The target is an ester cyclase, or possibly one domain of it. Its binding site is built largely from loops, rich in glycine and nonpolar residues, beside a short helical stretch.

Target sequence: MSTEQNKSNSRRFLEDVCNRGNLDLLNEIADPNCVTHQADGAGGNDVRGRDALKQFVKMYYAAFPDLHFTVEDQVAEGDKVVTRWSGEGTHKGELMGIAPTGKHAAGVTGISIDRYSGGKFVEGWGNWDTLGLMQKLGVIPALAQPVATRS

Starting design, a 73-residue minibinder: HKEKSREEKAEAMMKKMKKNGFNPFAFLVFFAYLALGASFEEIKEYFKKHFVKFDEKKAKILKDFYDFLDKSQ

Predicted structure:
Amino acid sequence: MSTEQNKSNSRRFLEDVCNRGNLDLLNEIADPNCVTHQADGAGGNDVRGRDALKQFVKMYYAAFPDLHFTVEDQVAEGDKVVTRWSGEGTHKGELMGIAPTGKHAAGVTGISIDRYSGGKFVEGWGNWDTLGLMQKLGVIPALAQPVATRS
Amino acid sequence: HKEKSREEKAEAMMKKMKKNGFNPFAFLVFFAYLALGASFEEIKEYFKKHFVKFDEKKAKILKDFYDFLDKSQ
């Protein structure tokens, strides 16, 4: 399948599966045995299988019911799509062992790499600013203030 | 005789904490507040506020690590 269709499906994951709650779209765009590798700072394990991916999305929306992703940029080559995104939401449920804070976080950024085979998502890698999120939620304090630069 | 270095003892205590549900964010919070000079009671209250399932068993495990690190001061 085309690189452009793969880019479209990576965007549809964020805009349709996530933002619009259309989890059934994963039946169309993801392989049943897909694997997502997490580098979320919580010591997380791979998300193995399409059903596990649906549950993974549900977990984040349970914690942030108003979670909204914005696709900021995409590039693709061969069978891989890179998506740069940002997210915002209000922390209303448990996430990564953290009790709900009630705080709104905006401008949390991330990058995902999605590998496709036969037009289906088969493997992904995600890194996102989990430290920045926890600081915005007031869970982790700033250790040092930035040195102000004057010119 | 093989004696564990202080670093090896710290690593063993951190493994025990991981087995008892302390994730990397818990370690980051702990070390951040330790570096800021917080007392154990301040750290304990912070964990009770922000970490689900933080109970007295976990508090004791965290206290043991705090005391281990404090003895080096």

All structures and effects on binding here are predictions, and they may be mistaken. Each trial changes the best binder so far, called the template, and is compared with it.

Trial 1 makes F51→R, in a binder loop where the phenylalanine rests against the target's I98. The variant scores far below the template. No reliable binding pose emerges, probably because a charged side chain is a poor partner for isoleucine.

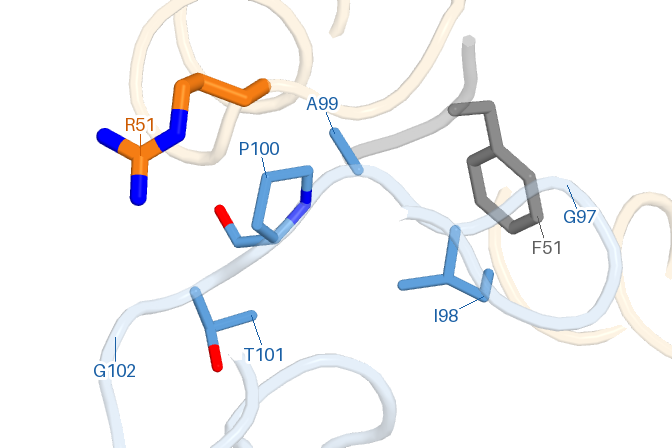
F51→R near the target's G97, I98 and A99, overlaid on the earlier pose, with the old side chain gray, the new one orange and target residues blue. Throughout, dashed lines are the polar contacts of just the one model drawn; only those that persist from model to model count as bonds in the text.

Trial 2 combines F25→Y/L28→F/F51→I. On the target, F25 touches G41, A42, M96, T130 and M134, L28 touches I140, and F51 touches I98. This design scores below the template. Its placement is uncertain, so no single change can be blamed.

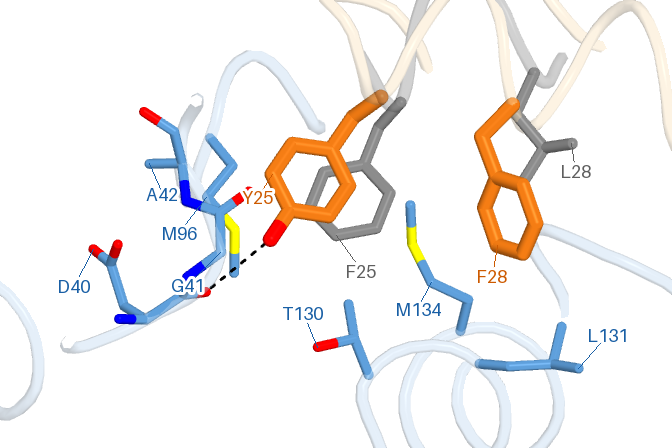
F25→Y/L28→F with the target's A42, M96, T130 and M134.

Trial 3 is N23→D/P24→L/Y33→F. N23 hydrogen-bonds to the target's M96 backbone, P24 lies against its G41–G43 loop, and Y33 meets its P141. The score falls far below the template's, with no dependable pose. One possible cause is that aspartate cannot donate a hydrogen bond as asparagine can.

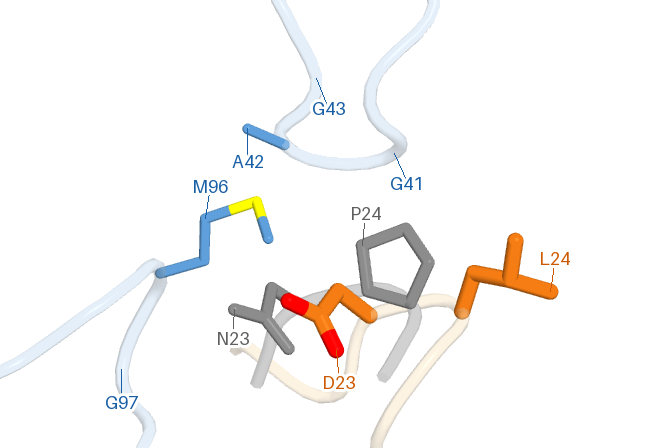
N23→D/P24→L beside the target's G41–G43 and M96.

Trial 4, F25→A/K58→Q, removes the ring lying between the target's A42, M96 and M134, along with a lysine that has no lasting contact. The result is level with the template, which is kept. A25 still touches M96 and forms a backbone hydrogen bond with the target's G41. New contacts from the binder's L28 and Y33 may offset the lost ring.

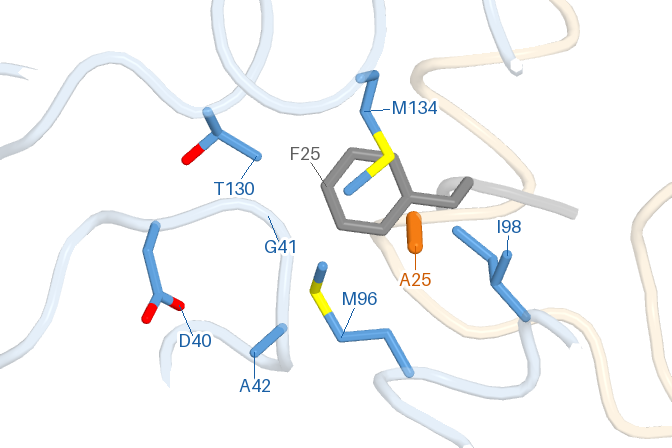
F25→A among the target's G41, A42, M96 and M134.

In trial 5, L36→Q/F51→M replaces the binder's contacts with the target's P141 and I98, respectively. It scores below the template and has no well-defined pose. Glutamine may be too polar for the proline, or methionine a poor substitute for the ring.

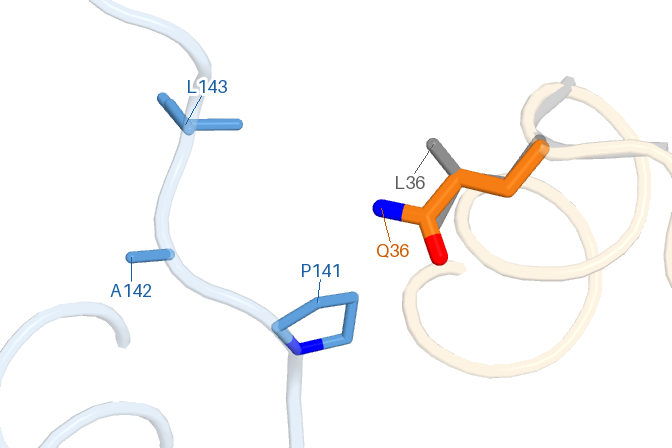
L36→Q next to the target's P141–L143.

Trial 6, N23→S/P24→N, alters the residues that meet the target's M96 backbone and G41–G43 loop. The pair scores below the template. The pose is too uncertain to show why, though serine may be too short to reach M96.

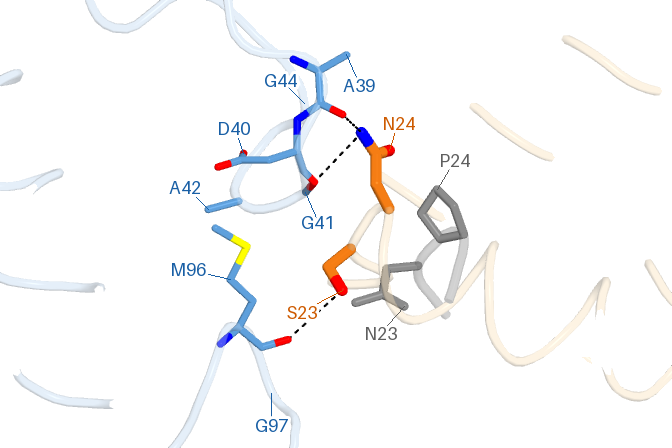
N23→S/P24→N near the target's D40, G41, A42 and M96.

Trial 7 makes L28→Q/A32→V in the binder's second helix, where L28 touches the target's I140 and A32 its P141 and L143. The score is essentially unchanged, and the template stays. Q28 hydrogen-bonds to the target's T130 and lies against L131 and I140, while V32 also meets I140. Position 28 seems to tolerate a polar group that finds a partner.

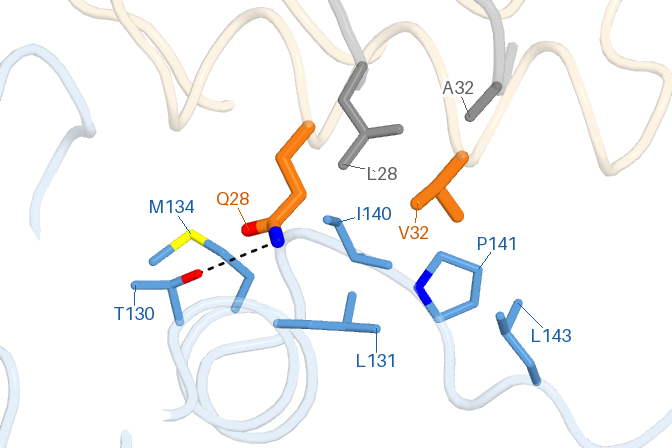
L28→Q/A32→V with the target's T130, L131, I140 and P141.

Trial 8 is P24→A/L28→N, at the contacts with the target's G41–G43 loop and I140. This variant scores below the template, and no clear pose is found. Asparagine may fall short of the contacts that the longer glutamine makes.

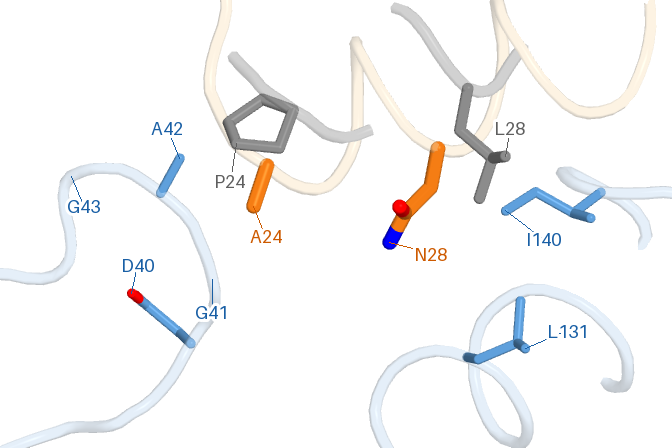
P24→A/L28→N near the target's G41–G43, L131 and I140.

Trial 9 changes only the proline against the target's G41–G43 loop, P24→S. It scores far above the template and replaces it. S24 hydrogen-bonds to the target's D40, and the binder shifts so that F25 reaches the target's L95, I98 and W128. A small hydroxyl suits a carboxylate, and this bond, which proline cannot offer, plausibly anchors the new pose.

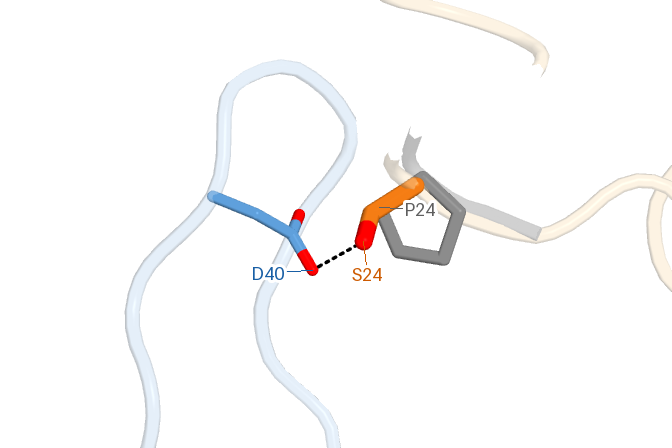
P24→S at the target's D40, with the old binder overlaid on the new pose.

Trial 10 applies F25→A/L36→M/Y46→R. F25 now touches the target's L95, M96, I98, W128 and T130, and L36 its P141, L143, P146 and V147, while Y46 has no persistent contact. The design scores on a par with the template and is set aside. A25 retains only M96, M36 only P141, and R46 finds no partner. The contacts do not explain why these losses cost so little.

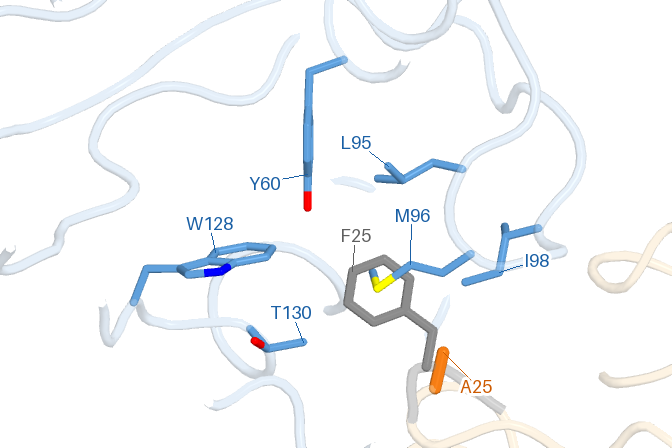
F25→A among the target's L95, M96, I98 and W128.

Trial 11 makes L28→F alone, where leucine sits against the target's T130 and L131. The outcome is a score far below the template's. No trustworthy pose remains, suggesting that the rigid ring fits poorly with these particular neighbors.

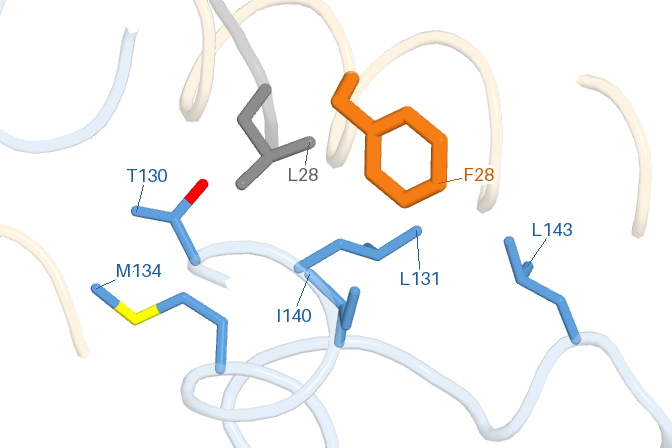
L28→F by the target's T130, L131 and I140.

Trial 12 combines L28→F/V29→I/Y46→R. L28 touches the target's T130 and L131, V29 touches its I140, and Y46 remains free. The combination scores above the template, and all three changes are carried forward. On the target, F28 adds A42 and I140, I29 adds I98, M134 and V139, and R46 reaches P141. F25 moves toward the target's D40 and A42. Since F28 alone fares badly, I29, R46 or both probably allow a seating that accommodates the ring.

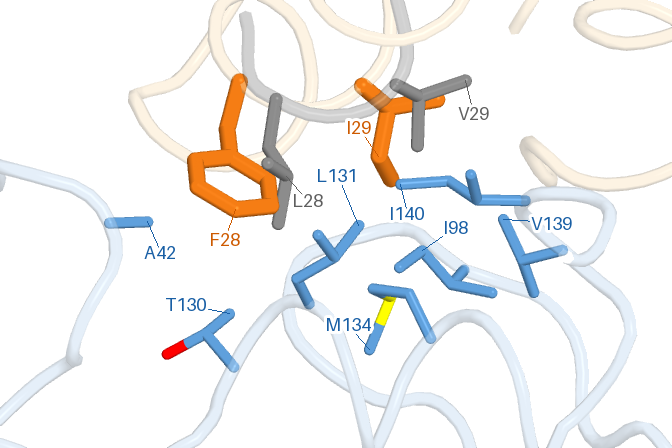
L28→F/V29→I with the target's A42, T130, L131, M134, V139 and I140.

Trial 13 is Y33→L/L36→M. Y33 hydrogen-bonds to the target's V139 backbone and lies along V139–P141, while L36 touches P141 and L143. Scoring above the template, this design takes its place. Both new side chains rest on I140 and P141, and the binder's R46 now hydrogen-bonds to the target's G138 and V139 backbone. Removing tyrosine may open that backbone to arginine, although the two changes are not separated.

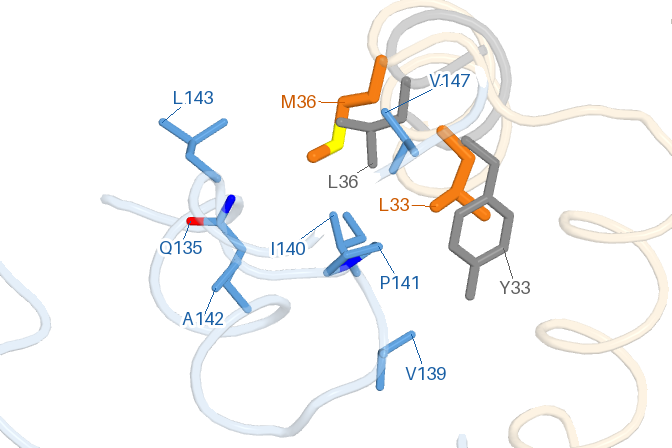
Y33→L/L36→M along the target's V139–L143.

Trial 14 makes S24→R/V52→T. S24 bonds to the target's D40 and touches A42; V52 lies against its E94 and A99 and pairs backbone to backbone with G97. The variant scores below the template. Yet R24 forms a salt bridge with D40, and T52 keeps valine's contacts and adds a hydrogen bond to G97. The cost of desolvating these groups may outweigh their new bonds.

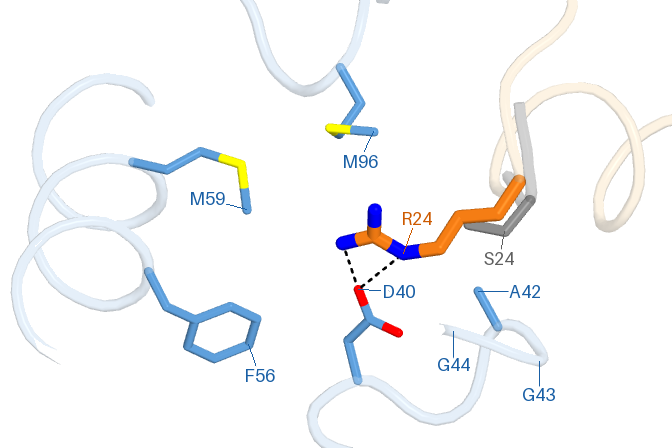
S24→R near the target's D40, A42 and M96.

Trial 15 is I29→F/A32→N/V52→K. I29 fits against the target's M134, V139 and I140, A32 grazes L131 and I140, and V52 lies by E94, G97 and A99. The score drops far below the template's. F29 loses M134, N32 sets an amide against the nonpolar L131, and K52 gains a salt bridge to E94. Poorer nonpolar packing is a likely cause.

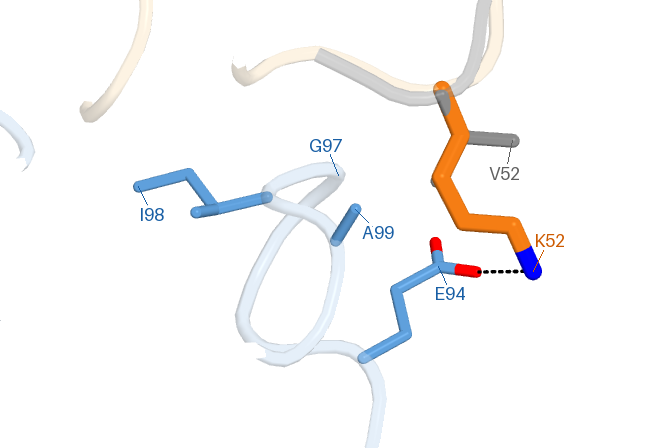
V52→K with the target's E94, G97 and A99.

Trial 16, I29→M/A32→Q, returns to the isoleucine against the target's M134, V139 and I140 and the alanine just within reach of L131 and I140. It scores far below the template. M29 also loses M134, Q32 lies against the target's I140, P141 and L143, and the binder shifts, drawing F28 off A42 and T130. Losing isoleucine's shape or inserting a larger polar neighbor could each unseat the helix.

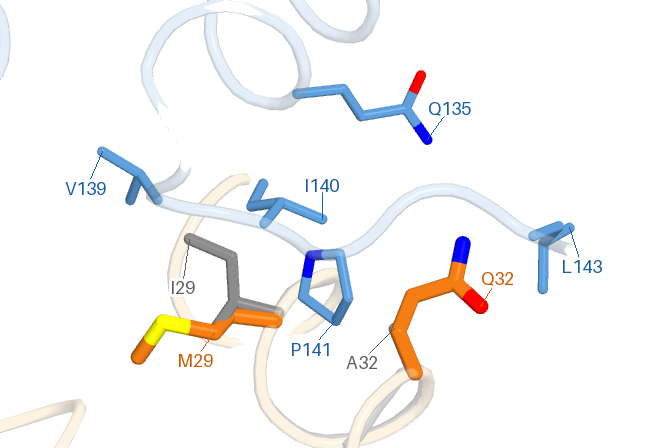
I29→M/A32→Q by the target's V139–P141 and L143, with the old binder overlaid on the new pose.

Trial 17 applies L34→W/S39→I/R46→V. Only R46 steadily engages the target, bonding to the G138 and V139 backbone and touching P141. The design scores about even with the template, which is retained. W34 and I39 stay off the interface, and V46 merely brushes V139. Arginine's hydrogen bonds therefore appear dispensable in this setting.

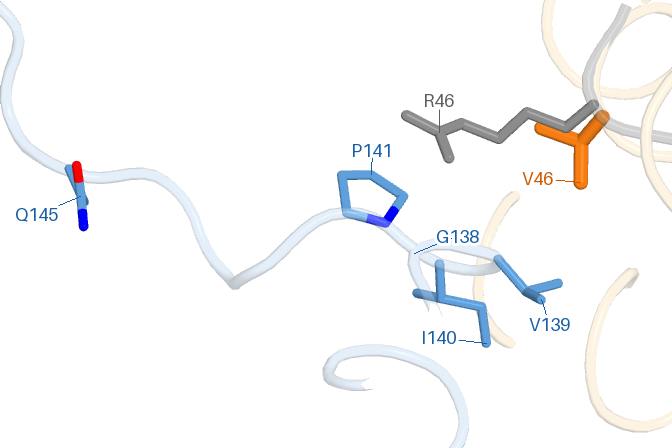
R46→V beside the target's G138, V139 and P141.

Trial 18 makes F25→A/H50→T. F25 touches the target's D40, A42, M96 and M134, while H50 hydrogen-bonds to its A99 and G138 backbone and rests on V139. This pair scores far below the template. A25 keeps only M96, and T50 gains the target's I98 but loses the G138 bond. Earlier tolerance of A25 casts suspicion on T50, though F25 may matter more in the present pose.

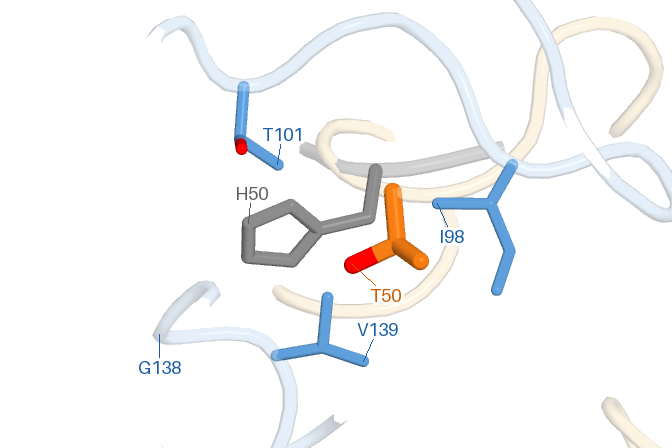
H50→T with the target's I98, G138 and V139.

The best design is that of trial 13, carrying P24→S/L28→F/V29→I/Y33→L/L36→M/Y46→R. It scores far above the starting design, and its interface is predicted with confidence.

Final sequence: HKEKSREEKAEAMMKKMKKNGFNSFAFFIFFALLAMGASFEEIKERFKKHFVKFDEKKAKILKDFYDFLDKSQ

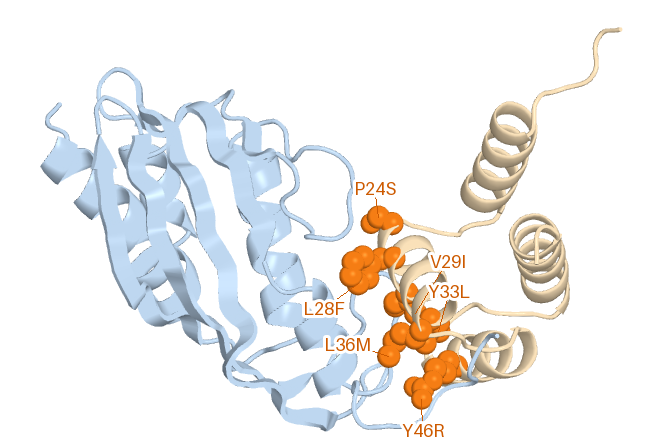
The final complex, with the target pale blue, the binder pale orange and side chains that differ from the start as orange spheres.

For this target, the predictions favor a nonpolar helical face edged by hydrogen bonds. The clearest gain comes from serine at binder position 24, facing the target's D40. F28 and I29, adopted together with R46, cover the target's T130, L131, M134, V139 and I140, while aliphatic L33 and M36 lie on I140 and P141. The binder's N23 and H50–V52 hold the target's E94–A99 loop, largely through its backbone, with the F51 ring on I98. Positions 25 and 46 accept smaller residues in some settings.

The predictions disfavor charge at 51 and phenylalanine at 28 without its accompanying changes. They also argue against replacing I29 while placing an amide at 32, and against relying on added salt bridges to D40 or E94, which appear only in lower-scoring designs.